Redesigning a minibinder against Immunity protein 8

The target was Immunity protein 8 from Listeria seeligeri, or possibly one domain of it. Its binding site combined strands bearing aromatic and aliphatic side chains with loops rich in acidic residues.

The target sequence was: MKRLEVKDYYSADIADLEDFSPDDVNNFYFHLEFNINEVSDERSSIFSVVVATPYSLNQRKINVKTSKTKFLVVNQFDWNEIKNKIKRITEDCQCDYSNIEVLLDYFNWEYE

The starting binder, a helical protein of 87 residues, was: NSKLLTEEEVDELVSKGKAIHREWRAKVLKAKDSAERAKANDAYKAKAQALVDKASKKSPAFKEFYERLGIPPSIFILDQGQINLLQ

Folding the sequences together gives this model.
Amino acid sequence: MKRLEVKDYYSADIADLEDFSPDDVNNFYFHLEFNINEVSDERSSIFSVVVATPYSLNQRKINVKTSKTKFLVVNQFDWNEIKNKIKRITEDCQCDYSNIEVLLDYFNWEYE
Amino acid sequence: NSKLLTEEEVDELVSKGKAIHREWRAKVLKAKDSAERAKANDAYKAKAQALVDKASKKSPAFKEFYERLGIPPSIFILDQGQINLLQ
């Protein structure tokens, strides 16, 4: 069983994720980038999502189901909750699937 | 009769987008605090906007495609799958 860890969270939209408070709790939309690596291996891959409220997606007229961009839809900004959701998705992929490629169902891959 | 981006122009957009993303990551990884990250973020967003603006001026078809997505330039240039749909 592969053990995956998620680390190194950065956002081009939020300089301080630990101390961020949105101006409108119902209306935010930001890019979040993070590394996922196998704990026993030096290989690391960069993944991303757009973290967005339903209101922000409606304002932008985005249909999540038809978009090529992967979204993490949340009702409030809670940084620990957001991190925990990403960790749970990653853990579910390693437990339910033998293949890290299933992460592409949930996250954008920032492959170069 | 909308003018499309050429294959070379799409390749250039992809290449430049990757370059400014790598520059942004290098800056945020070495940043000492949130103020330095904010400066890196602002520079990245400006460069991403310039790339999208340049492509939009060259191609009305690209402009219509991009505007329908409702996605900021800084997110759009990271999604190579969406950029490749411009063919």

At the outset, the binder's first two helices met the target loop from Y10 to D16, and helix 1 also reached the strand residues E33 and I46. Helix 4 and its neighbors covered target Y29, H31, V50, K68 and T69. Every structure and verdict here came from prediction, and no affinity was measured. Each variant was made from the best design so far and compared with it.

1. R22A+W24R+I75A was predicted to be very harmful. In helix 1, binder W24 had rested against target Y10, S11, A12 and E33, while I75 in helix 4 had covered target Y29, H31 and V50. Binder R22 had no lasting partner. The variant could not be placed reliably, plausibly because it lost hydrophobic packing, though no single change could be blamed.

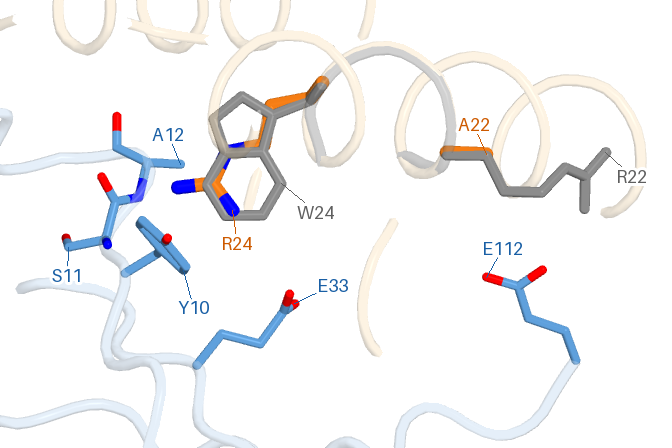
W24R and R22A are overlaid on the earlier pose near target Y10, A12, E33 and E112, with old side chains gray, new ones orange and target residues blue. In every panel, a dashed line is a polar contact in that particular model; the text follows the consensus of the predictions, so the two can differ.

2. K16Q+A19S+W24R was far inferior by the score, and no dependable binding mode emerged. All three changes lay in helix 1, but only W24 had steadily touched the target. Suspicion therefore fell on replacing its broad ring with a flexible, charged side chain.

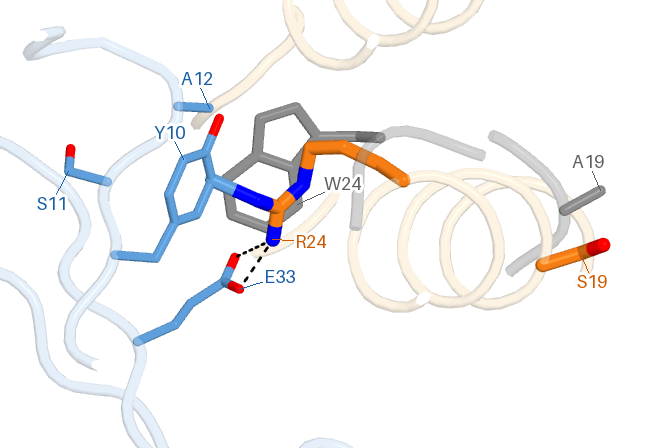
W24R and A19S are shown with target Y10, S11, A12 and E33.

3. R37L+D79E was predicted to destabilize the complex severely, leaving its geometry uncertain. From helix 2, binder R37 had leaned on target Y10 and A15 and hydrogen-bonded to the A15 backbone. In a binder loop, D79 had bonded to target T69. Leucine's side chain cannot donate a hydrogen bond, which offered one explanation, although the longer acid might also have mattered.

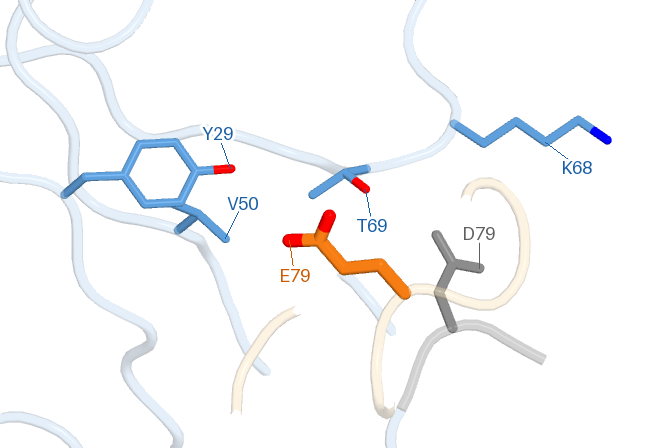
D79E appears beside target Y29, V50, K68 and T69.

4. H21N was predicted to be harmless, but brought no gain and was not kept. The helix 1 histidine had both pressed against target E33 and hydrogen-bonded to it. Asparagine retained only the bond, suggesting that the ring was dispensable.

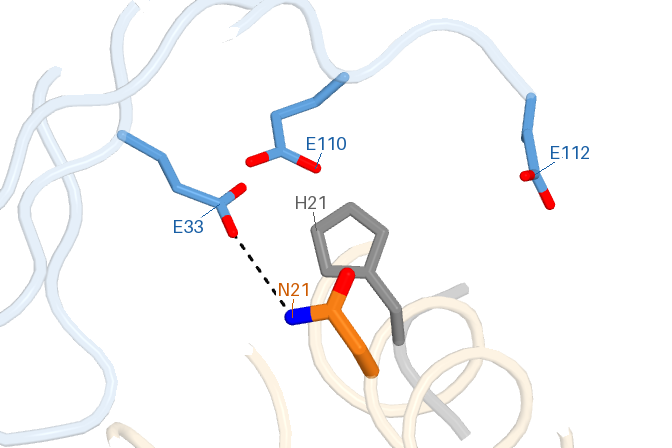
H21N is shown with target E33, E110 and E112.

5. For R37D+Q80M, the prediction was strongly harmful. Binder Q80, in helix 5, had made no consistent contact, so losing the hold of R37 on target Y10 and A15 seemed the likelier cause. Aspartate might also have been repelled by target D16, but there was no trustworthy structure to check.

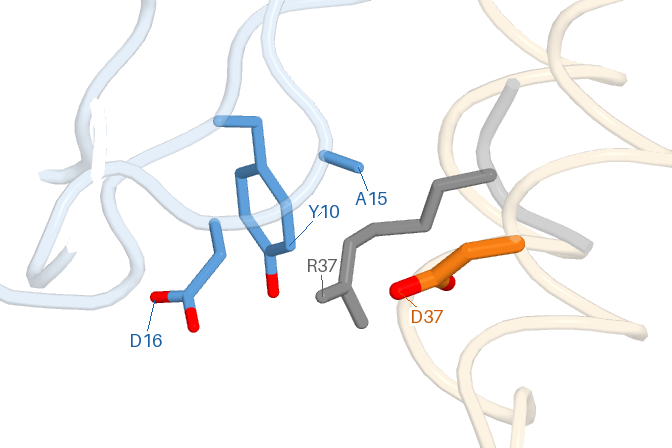
R37D appears with target Y10, A15 and D16.

6. H21R+W24R was predicted to destabilize the complex greatly, and the binder found no clear placement. Both original residues had touched target E33, so arginines might have seemed a good match. Charge apparently could not replace the fit of the rings, and every variant carrying W24R had fared badly.

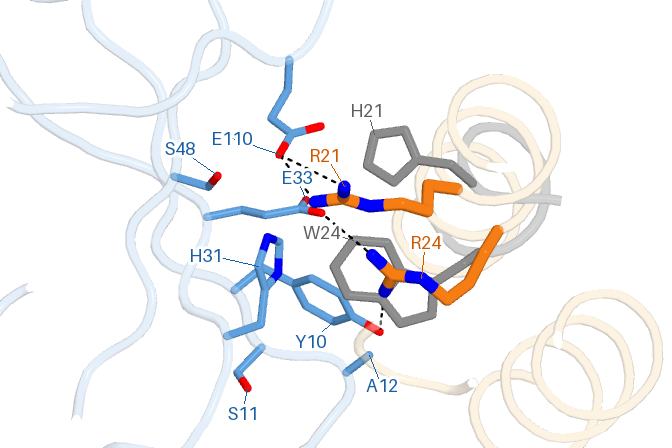
W24R and H21R are shown among target Y10, A12, H31, E33 and E110.

7. L78H was level by the score, so the starting design stayed. The helix 4 leucine had simply rested on target H31. Histidine lay against target H31 and E33 and hydrogen-bonded to both, as well as to E110. Perhaps those bonds only repaid the cost of taking polar groups out of water.

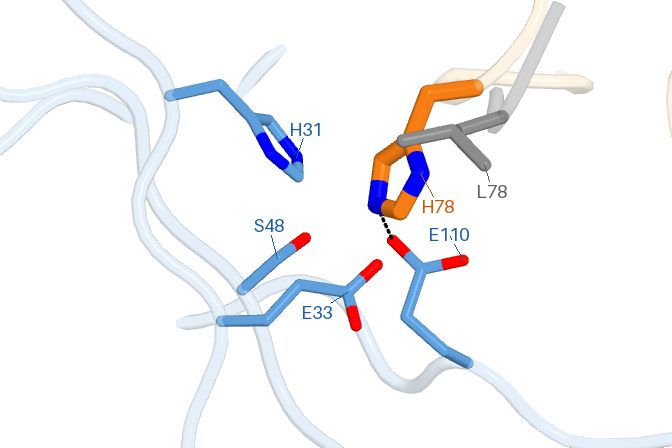
L78H appears beside target H31, E33, S48 and E110.

8. L29K+D79Q was predicted to be helpful and became the best design so far. In helix 1, lysine preserved leucine's contact with target Y10. The loop glutamine lay against target T69 and hydrogen-bonded to N108 instead, while binder R37 lost touch with target Y10. Longer reach, or a more positive binder facing an acidic target, could have explained the gain, but neither change was tested alone.

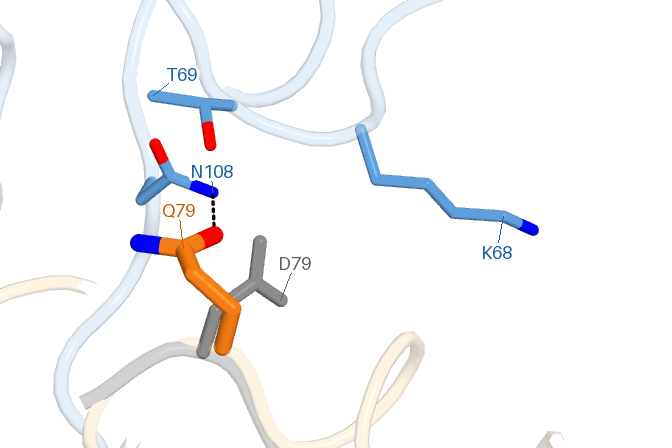
D79Q is shown with target K68, T69 and N108.

9. H21S+R25Y was inferior by the score and was dropped. Serine gave up the histidine's contacts with target E33 and E110, bonding through its backbone to target Y111. Binder R25, also in helix 1, had touched target I46 and at this stage formed a salt bridge with E112, whereas tyrosine lay against Y10, E33 and I46. New contacts elsewhere, including a salt bridge from binder K29 to target D8, apparently did not offset the lost polar pairings.

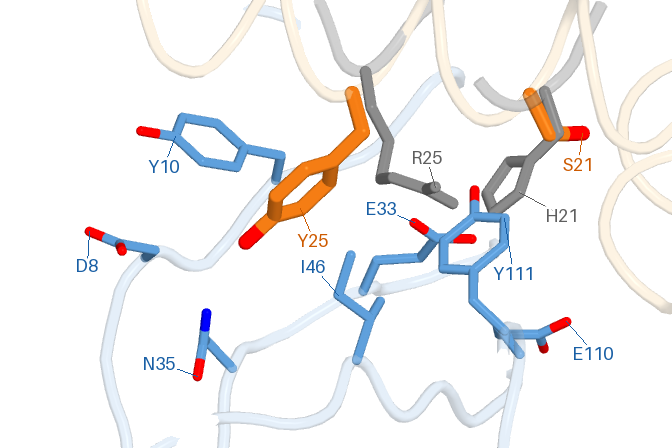
R25Y and H21S appear among target Y10, E33, I46, E110 and Y111.

10. V28A+Y44F+I75Q was predicted to stabilize the complex, and all three changes were carried forward. Binder A28 in helix 1 still touched target Y10, and F44 in helix 2 still touched A12. Binder Q75 stayed against target Y29 but exchanged H31 and V50 for a hydrogen bond to D13, which lost its salt bridge with binder K45. Meanwhile, binder Q79 gained bonds to target Y29 and T69. This rearranged polar network may have supplied the benefit, though the credit belonged to the set.

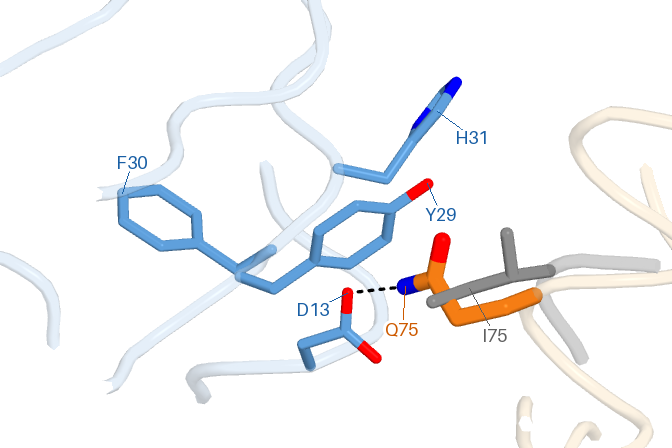
I75Q is shown with target D13, Y29, F30 and H31, with the old binder laid onto the new pose.

11. R25D+N41E+L78Y was predicted to be severely harmful and gave no credible complex. Binder R25 had by now paired with target E33 and E110, where aspartate would probably be repelled. In helix 2, N41 had bonded to the backbone of target S11 and A12, and glutamate lacked its amide donor. Tyrosine also added bulk where binder L78 had met target H31. Any of these could have contributed.

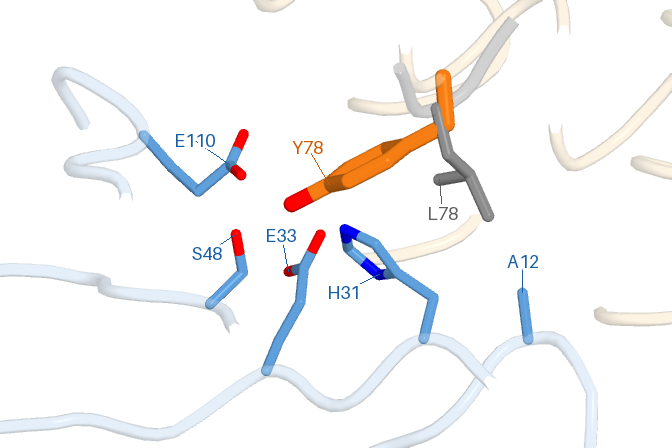
L78Y is overlaid on the earlier pose near target H31, E33, S48 and E110.

12. By the score, R37W+N41T+F44L was far inferior, with no well-defined binding geometry. These helix 2 changes removed the side chains that had bonded to the target backbone at S11, A12 and A15, along with the ring beside A12. The replacements probably lacked the reach and shape to hold that loop.

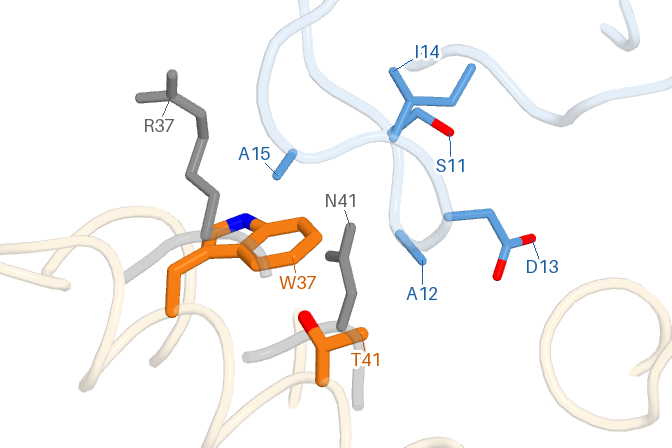
R37W and N41T appear along target S11, A12, D13, I14 and A15.

13. R22K+S34L+Q75M was predicted to be neutral and was not adopted. Lysine turned a glancing contact with target E112 into a salt bridge, and leucine in helix 2 touched target D16 as serine had. Methionine spread across target Y29, F30, H31 and V50 but gave up the D13 bond, and binder R37 lost its bond to target A15. Gains and losses seemed to cancel.

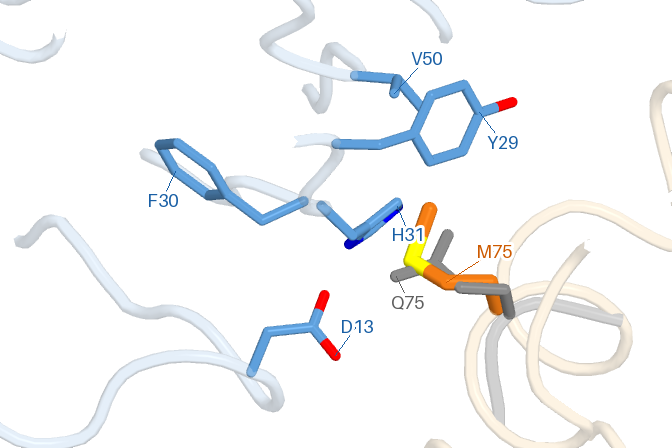
Q75M is shown with target D13, Y29, F30, H31 and V50.

14. R22Y+S74D+Q82H was predicted to destabilize the complex and was set aside. Tyrosine bonded to the backbone of target Y111, whereas arginine had only grazed E112. However, aspartate put a negative charge on helix 4 close to target D13, which serine had just brushed, and histidine in helix 5 lost glutamine's contacts with target K68 and T69. Repulsion was a plausible contributor.

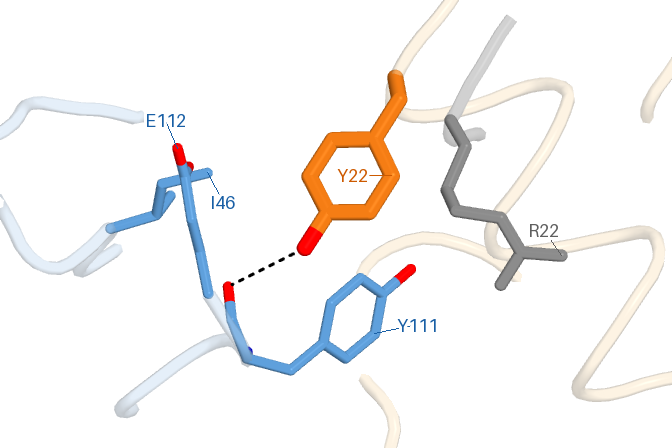
R22Y appears with target I46, Y111 and E112.

15. I71Q was superior by the score and was kept. This binder loop isoleucine had scarcely reached target R60, whereas glutamine hydrogen-bonded to target Y29. The gain belonged to this single change, probably through the new bond, and came even though binder Q82 let go of target K68 and T69.

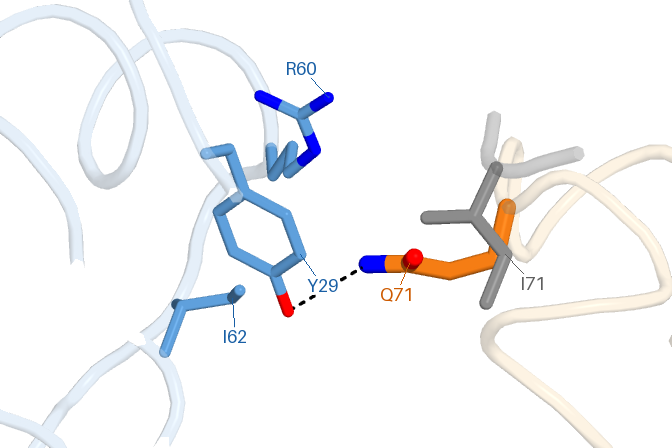
I71Q is shown beside target Y29, R60 and I62.

16. K54E+A55V+L69M was predicted to be harmless, with no advantage, and was not retained. These positions in helices 2 and 3 had no persistent target partner before or after, consistent with the unchanged outcome.

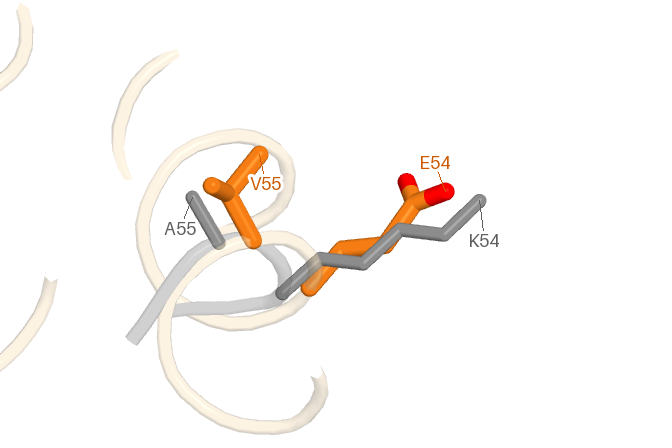
K54E and A55V are shown with no target residue near enough to draw.

The overall best was variant 15, which carried V28A+L29K+Y44F+I71Q+I75Q+D79Q. It was far superior to the start by the score, and its interface was predicted with confidence.

Its sequence was: NSKLLTEEEVDELVSKGKAIHREWRAKAKKAKDSAERAKANDAFKAKAQALVDKASKKSPAFKEFYERLGQPPSQFILQQGQINLLQ

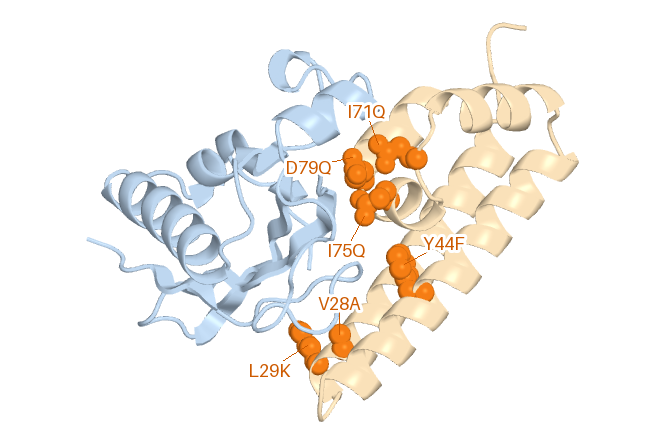
The whole final complex is shown with the target pale blue, the binder pale orange and side chains that differ from the start as orange spheres.

What did this target want? Along its Y10 to D16 loop, the predictions favored a broad ring at binder W24 and partners for the target backbone at R37 and N41, although these were only ever changed alongside other positions. Facing target E33 and E110, they favored a positive R25 and a hydrogen-bonding histidine or asparagine at binder position 21. Around target Y29, they favored glutamines at binder positions 71, 75 and 79, with the clearest evidence at 71 and methionine tolerated at 75 in one combination.

The predictions argued against combinations that put arginine at binder position 24, removed R25 or R37, or placed acids at 25, 37, 41 or 74, near the target's own acids. Extra contacts alone did not ensure a better score. The favored design kept its aromatic and positive anchors and added neutral amides within reach of the target's polar groups.